The target is the ATP-dependent Clp protease adaptor protein ClpS from Saccharomonospora: MTERTARGRWHVDLHHDDVNRYPGMAFVLRHVCGLDKETGVALADEAQRHGTARVLSCDTRDDAERIVAEIQLLGVRATVSVASEDAG

The starting binder is a nanobody, numbered sequentially along its chain: QVQLVESGGGSVQAGGSLRLSCAASGRTISDFNMAWFRQAPGKERENVAVIASIDGDTYYAESVKGRFTISRDNAKNTVYLQMNSLKPEDTAVYYCAAFRPRFVGGRRVGSDWYWGQGTQVTVSS

The predicted pose of the binder on its target:
């Protein structure tokens, strides 16, 4: 994320692995992450092709961790990462 | 607040069927995603099925796809899990859950989650 007005410094990343299933990831992106259908499909495809996709940014670590916990409860692997000052 | 009470659990032989019910009270479930989870002895709780509030999309764990069906009856404030072709590995405590996203100032801050106390399903060979 490189927008000057972007908010949130804590990222939620989804990961493809043997336990992640495409329909479950699409459900999570749409109904837990609140993304529109087209964006959710694109990010699910990205995760499948590249192993990971960055799907949300949060203002606080607590918000990101809550969302990651929900995603993982639904069977999709996810992690929190923090934006570095060198990331662009 | 939402209270969830599961019923319909019991013992059944492999190949049999059971229908679980989850009666909600305190608030209507029409705005909630509804889910069934299960926990077998020595294992972590796992999602079995979900039905979305907005469009009724469903998702099933691969291990139950084709055998289990989640449905909701908003008029009765109840969600169901129809379980067919039961196997011994389906033996678990089954939990009903309700969740919906929560926003503060337009920002997503997780979901409100509500859980039932569970109902035992035992499938014998």
């Amino acid at each position: 994320m490189t927008e000057r007005t972007a908010r949130g410094r804590w990222h939620v990343d989804l990961h493809h692995d043997d336990v992640n299933r495409y329909p479950g990831m699409a459900f999570v992106l749409r109904h837990v992450c609140g993304l529109d259908k087209e964006t959710g499909v694109a990010l699910a495809d990205e995760a499948q092709r590249h192993g990971t996709a960055r799907v949300l940014s949060c203002d606080t670590r607590d918000d990101a961790e809550r969302i990651v916990a929900e995603i993982q409860l639904l069977g999709v692997r996810a992690t929190v990462s923090v934006a570095s000052e060198d990331a662009g | 607040q939402v209270q969830l009470v599961e019923s319909g659990g019991g013992s059944v032989q492999a190949g049999g069927s059971l229908r679980l019910s989850c009666a909600a009270s305190g608030r209507t479930i029409s705005d909630f995603n509804m889910a069934w989870f299960r926990q077998a002895p020595g294992k972590e709780r796992e999602n079995v099925a979900v039905i979305a509030s907005i469009d009724g999309d469903t998702y099933y764990a691969e291990s139950v796809k084709g055998r289990f069906t989640i449905s909701r009856d908003n008029a009765k404030n109840t969600v169901y899990l129809q379980m067919n072709s039961l196997k011994p590995e389906d033996t678990a405590v089954y939990y009903c859950a309700a969740f919906r996203p929560r926003f503060v100032g337009g920002r997503r801050v997780g979901s409100d989650w509500y859980w039932g106390q569970g109902t035992q399903v035992t499938v014998s060979s």

Every structure and binding outcome here is a computer prediction, not a measurement.

Which direction does predicted binding move with R107Y and R108D, both in the binder's CDR3? Downward. R107 forms salt bridges with the target's D59 and D63, and R108 with its E70. After the change the pose shifts, the tyrosine finds no lasting partner, and the aspartate sits near the like charge of D63. Giving up both arginines and adding an acid probably suits this acidic patch poorly, though we cannot divide the blame. The starting design remains our baseline.

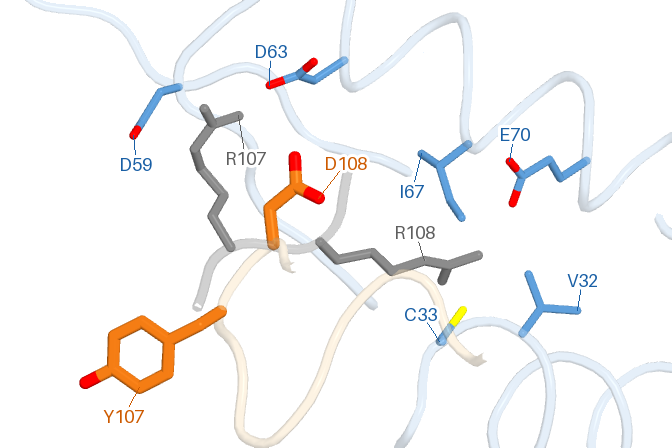
R107Y and R108D near target D59, D63 and E70, with old side chains gray, new ones orange and target residues blue. In every panel, a dashed line is a polar contact in that particular model; the discussion ignores those that don't recur across predictions.

Could V109E, also in CDR3, give the binder a tighter hold on the target? No, the predicted hold is looser. Valine rests against the target's D63, and glutamate brings a negative charge to the same spot. Repulsion between the carboxylates is the likely cost.

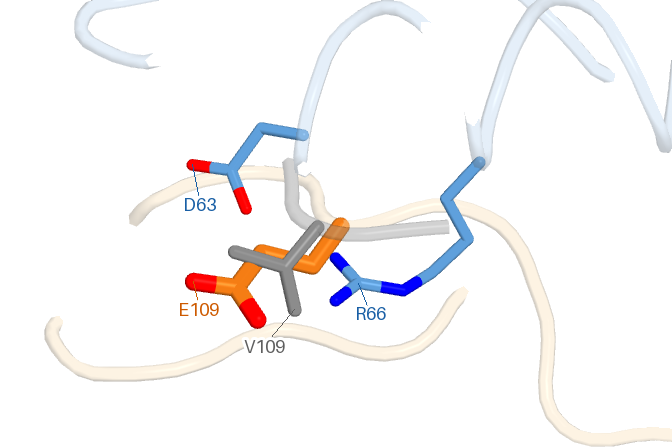
V109E beside target D63 and R66.

Do the CDR3 substitutions G110K and W113N give the target a stronger partner than the baseline? No, the prediction is a far weaker one. G110 only grazes target I67 and E70, while W113 lies against E70 and L73 on the same helix. The variant cannot be placed reliably on the target, so we have no new contacts to read. Lysine may need room that glycine does not, and the small, polar asparagine may be a poor substitute for a broad aromatic ring.

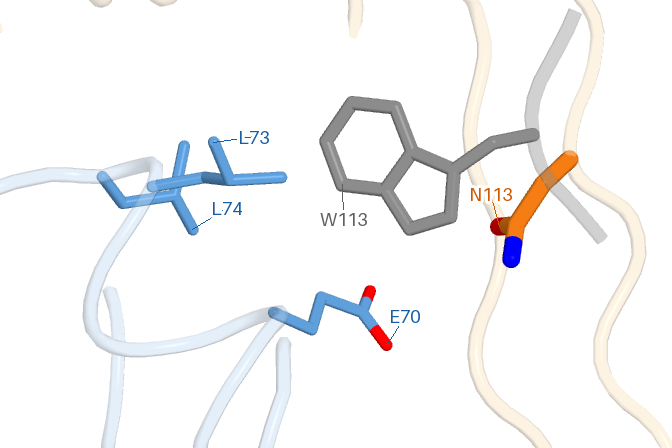
W113N with target E70, L73 and L74.

In which direction do V50L in CDR2 and V109S in CDR3 push predicted binding? Nowhere; it stays about where it is. The longer leucine keeps valine's contact with target F27 and also reaches P23 and L74. Serine replaces packing against target D63 with hydrogen bonds to D63 and R66. Extra contacts need not bring a gain, and neither substitution is kept.

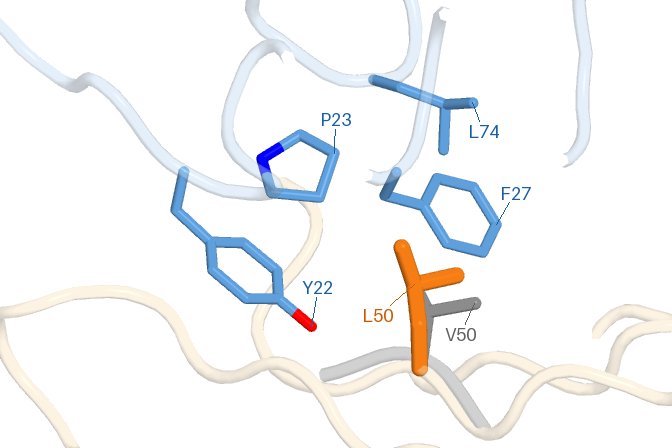
V50L among target Y22, P23, F27 and L74.

Which way does predicted binding move with V109F and S111P? Downward. In CDR3, S111 hydrogen-bonds to target E70 through both backbone and side chain. Proline has neither an amide hydrogen nor a hydroxyl, and merely leans on E70, while phenylalanine loses valine's contact with target D63. Either loss could matter, despite new contacts elsewhere with target Y22 and H31.

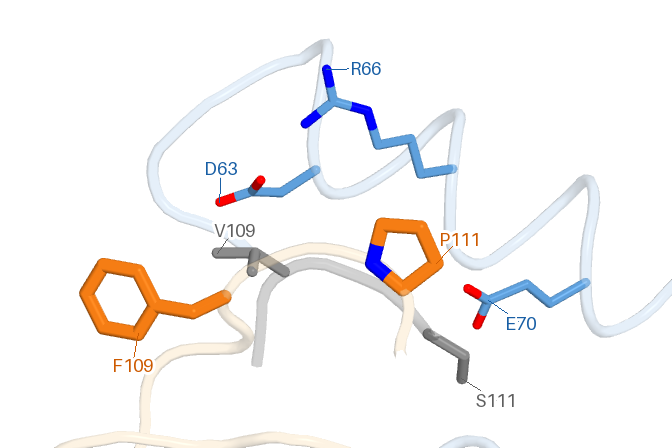
S111P and V109F near target D63, R66 and E70.

Could R108Y and S111R tighten the binder's hold? No, the modelled hold is much looser. In the baseline both positions engage target E70, and R108 also hydrogen-bonds to the backbone of target V32 and lies along V32 and I67. No trustworthy arrangement emerges for the variant. Disturbing two partners of E70 at once is a plausible cause, and a long arginine may not fit where the little serine sits.

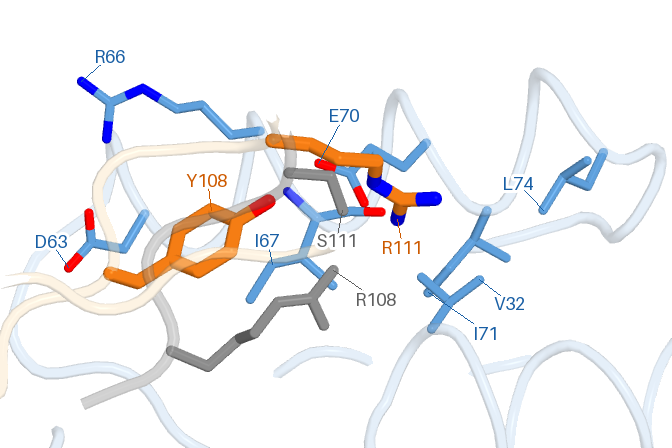
R108Y and S111R laid onto the baseline's pose, near target V32, I67 and E70.

Would A52S in CDR2 and W113L in CDR3 make the binder a stronger partner? No, it is predicted to be far weaker. A52 nestles against target F27 and H31, and W113 covers E70 and L73. The variant's placement is too uncertain to show what replaces those contacts. Both rounds that remove the tryptophan have now gone badly, which suggests that its ring matters, although each carries a second substitution.

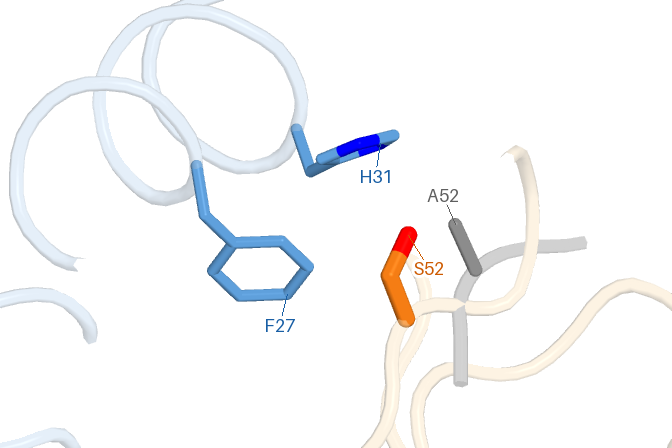
A52S beside target F27 and H31.

In which direction does Y59F, in CDR2, push computed binding? Nowhere; it essentially stays put. Tyrosine lies against target P23, G24 and F27, and phenylalanine touches the same residues. The hydroxyl apparently contributes little here, and the baseline keeps its tyrosine.

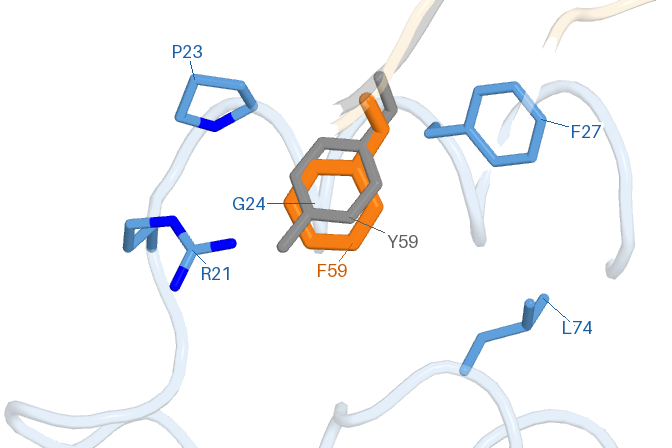
Y59F against target P23, G24 and F27.

Which direction does binding move with D55R, also in CDR2? The prediction is downward. Aspartate forms a salt bridge with target R30, whereas arginine sets one positive charge beside another. Binder Y59 picks up contacts with target A26 and H31, but others disappear, including the bridge from binder R107 to target D59. Turning attraction into repulsion is the simplest explanation: the useful charge depends on which part of the target a residue faces.

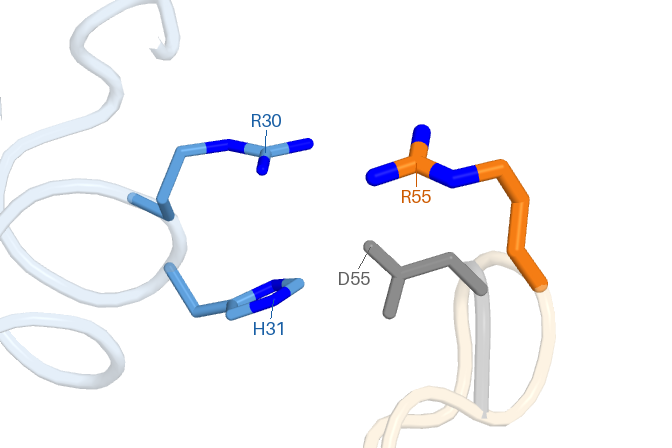
D55R near target R30 and H31.

Could F99Y, in CDR3, give the binder a tighter hold? Yes, the predicted hold is tighter. Phenylalanine touches target L74, while tyrosine instead settles against F27, V32 and E70 and hydrogen-bonds to E70. The hydroxyl probably anchors the ring at a spot that offers both nonpolar surface and a polar partner. Elsewhere, binder F103 gains contact with target C33 and G34, while V109 leaves target D63 and S111 loses its backbone bond to E70. F99Y is carried forward into the new baseline.

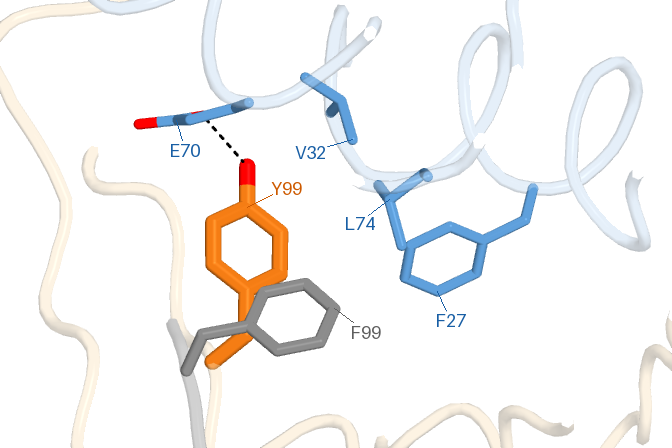
F99Y among target F27, V32, E70 and L74.

Does S111L give the target a stronger partner than this new baseline? No, a weaker one is predicted. Leucine lies against target E70 and bonds to it through the backbone, but cannot supply serine's side-chain hydrogen bond. The pose shifts, and binder Y99 loses its own bond to E70. A new salt bridge from binder D57 to target R30 does not seem to make up for the disturbance.

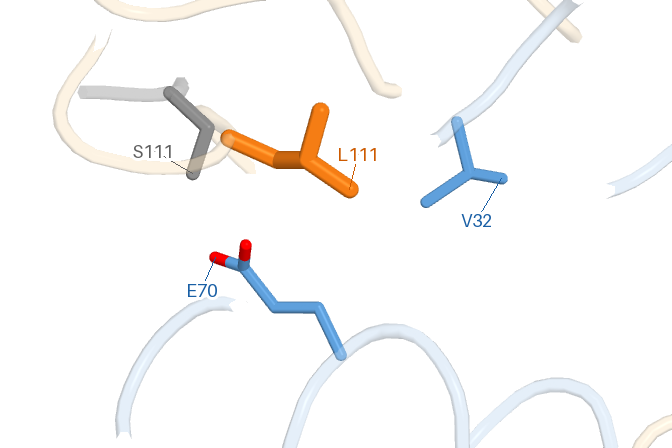
S111L beside target V32 and E70.

In which direction do F32Y in CDR1 and Y99F in CDR3 push predicted binding? Downward. Binder position 32 has no persistent contact with the target, whichever ring it carries. At position 99, phenylalanine returns to target L74, abandoning F27, V32 and the hydrogen bond to E70. Since this undoes the earlier gain, the reversion is the likelier cause.

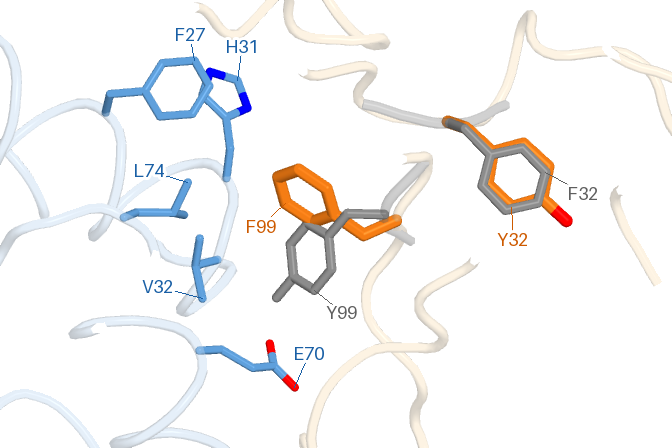
Y99F and F32Y with target F27, H31, V32, E70 and L74.

Which way does computed binding move with Y99N? Steeply downward. Where tyrosine spans target F27, V32 and E70, asparagine only brushes E70. New contacts from binder E62 to target R21 and from W113 to E70 do not rescue it. A polar group alone appears insufficient; the position probably needs the reach and surface of the ring as well.

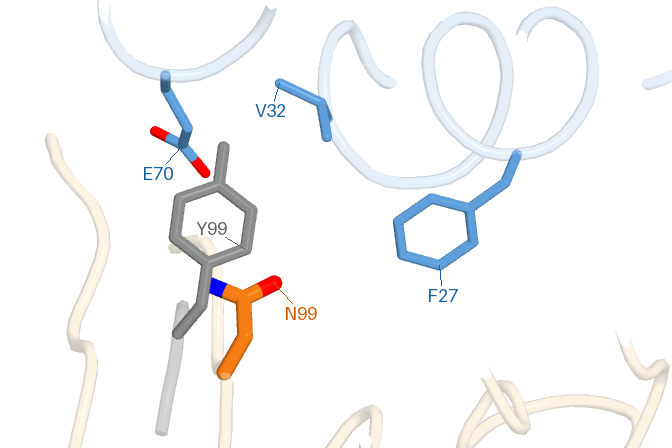
Y99N near target F27, V32 and E70.

Could V109F, this time alone, tighten the hold? No, the expected hold is looser. In this baseline valine has no lasting contact with the target, and phenylalanine makes none either. There are small rearrangements in CDR2, where I54 meets target H31 and Y59 trades target A26 for G24. These contacts do not explain the decline.

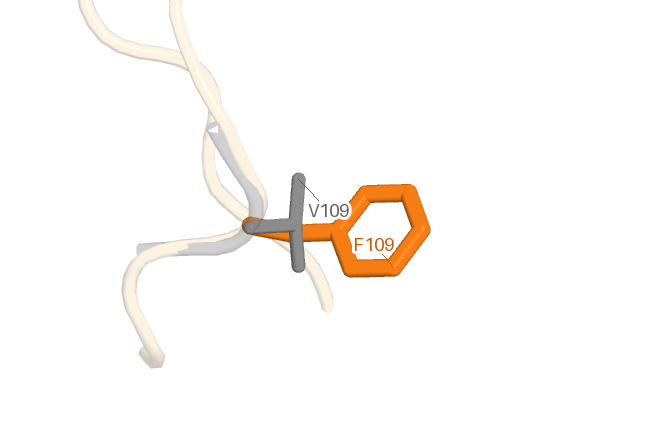
V109F, with no target residue close enough to be drawn.

Do A52V and Y99F offer the target a stronger partner? No, the modelled partner is weaker. Valine keeps alanine's contact with target H31 and adds F27. Phenylalanine at 99 retains F27 but lets go of V32 and E70. The missing hydroxyl is again the natural suspect, and we cannot tell what A52V would do by itself.

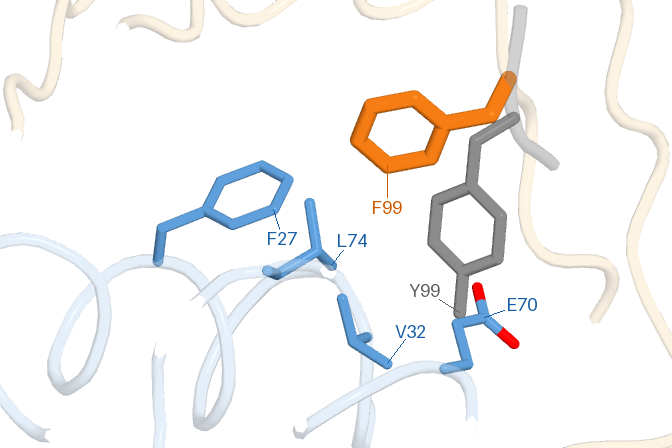
Y99F among target F27, V32, E70 and L74.

In which direction do Y59L and S111L push predicted binding? Far downward. Y59 covers target P23, A26 and F27, of which leucine keeps only F27. L111 rests on target V32 and E70, with a backbone bond to E70 in place of serine's side-chain bond. The pose shifts and binder Y99 comes away from E70. The drop is larger than with S111L alone, so the reduced packing at 59 probably adds to the cost.

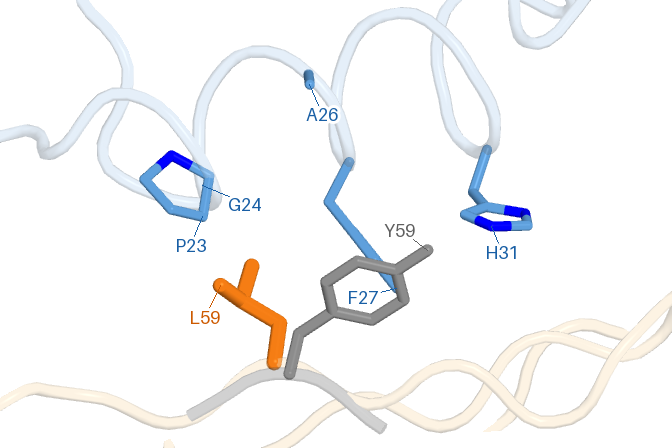
Y59L near target P23, A26 and F27.

Which direction does binding move with R107Y and S111L? Sharply downward, by prediction. Tyrosine gives up arginine's salt bridge with target D59 and finds nothing steady in return. L111 again leans on target V32 and E70 in a shifted pose, and the bond from binder Y99 to E70 is lost. Comparison with S111L alone suggests that R107 makes a contribution of its own.

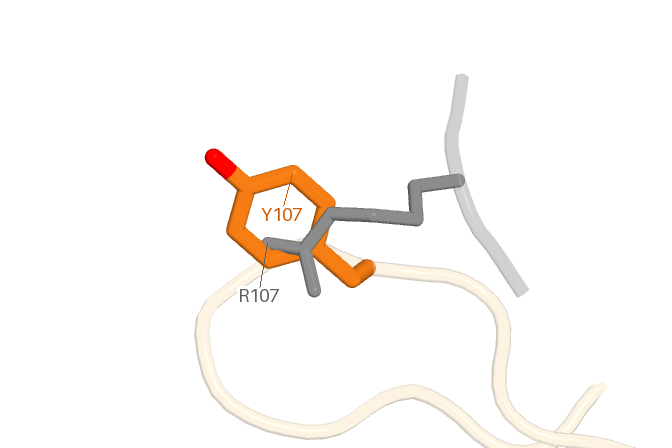
R107Y, with the old binder laid onto the new pose and no target residue close enough to be drawn.

Could Y59K in CDR2 and R108M in CDR3 give the binder a tighter hold? Yes, the computed hold is tighter. In place of tyrosine's contacts with target P23, A26 and F27, lysine runs along G24, F27 and V28 and hydrogen-bonds to the backbone of L74. Methionine surrenders arginine's bridge to target E70 and its bond to the V32 backbone, but keeps I67 and adds L56.

The pose shifts too: binder N33 and D55 gain hydrogen bonds to target H31, while Y99 parts from E70, so that bond is evidently not required in every pose. Long, flexible side chains may suit these largely nonpolar surfaces, but neither substitution is tested alone and neither can claim the credit. Both join the baseline.

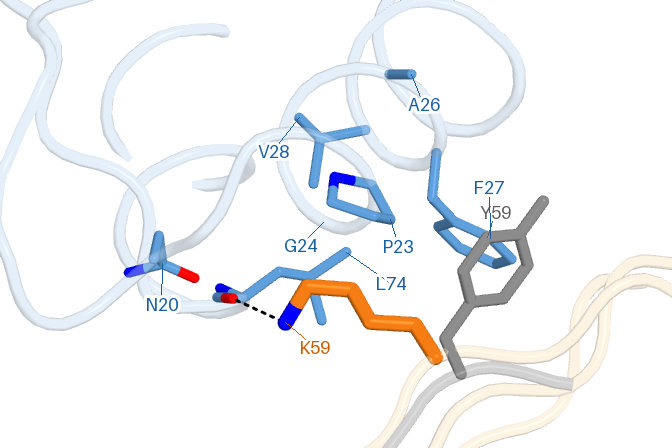
Y59K among target G24, F27, V28 and L74.

Does P101I, in CDR3, give the target a stronger partner than that baseline? No, the prediction is a weaker one. Proline only skims target H31 and V32, and isoleucine makes fuller contact with V32. However, the hydrogen bonds from binder N33 and D55 to H31 disappear, as does the contact of K59 with target V28. Proline may help by holding the loop in shape, and it stays.

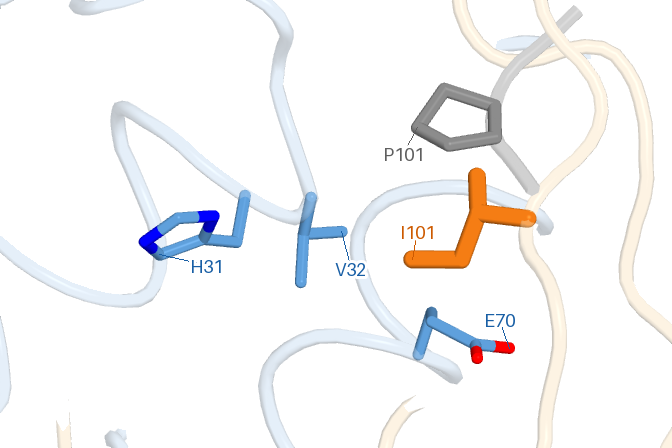
P101I near target H31, V32 and E70.

The best design overall carries Y59K, F99Y and R108M. It is predicted to bind far better than the starting nanobody, although its modelled interface is only moderately certain. Its sequence is: QVQLVESGGGSVQAGGSLRLSCAASGRTISDFNMAWFRQAPGKERENVAVIASIDGDTKYAESVKGRFTISRDNAKNTVYLQMNSLKPEDTAVYYCAAYRPRFVGGRMVGSDWYWGQGTQVTVSS

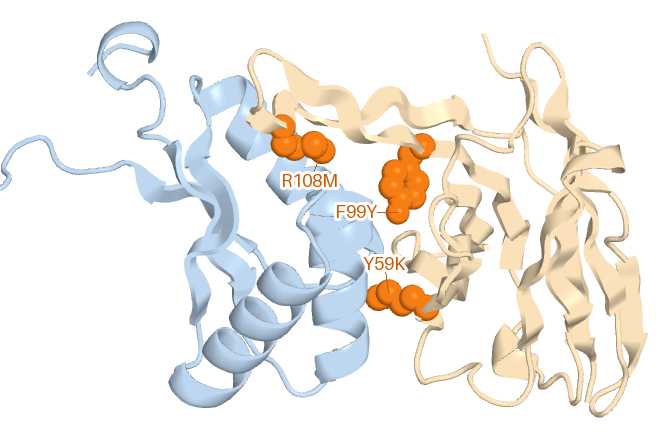
The final complex, with the target pale blue, the binder pale orange and the side chains of Y59K, F99Y and R108M as orange spheres.

So what does this target want from a binder? Around its F27, H31 and V32, the predictions favor tyrosine at binder position 99, the one gain traced to a single substitution. In the final pose it touches V32 and hydrogen-bonds to the backbone of H31; phenylalanine does less well and asparagine much less. They also favor, as a pair, lysine at 59 reaching across target F27 to the L74 backbone, and methionine at 108 against target L56 and I67.

Along the target helix bearing E70, L73 and L74, the favored binder keeps a small hydrogen-bonding serine at 111 and, on the evidence of paired substitutions, tryptophan at 113. Framework residues F37, N47 and W115 pack against the two leucines, though their importance is untested. Charges do best when matched locally, with an acid at 55 for target R30 and arginine at 107 for target D59.

The predictions argue against placing an acid beside target D63 or a base beside R30, and against phenylalanine at 109, a larger side chain at 111, or isoleucine in place of proline 101. A substitution that adds a local contact can still lower predicted binding when hydrogen bonds elsewhere are lost.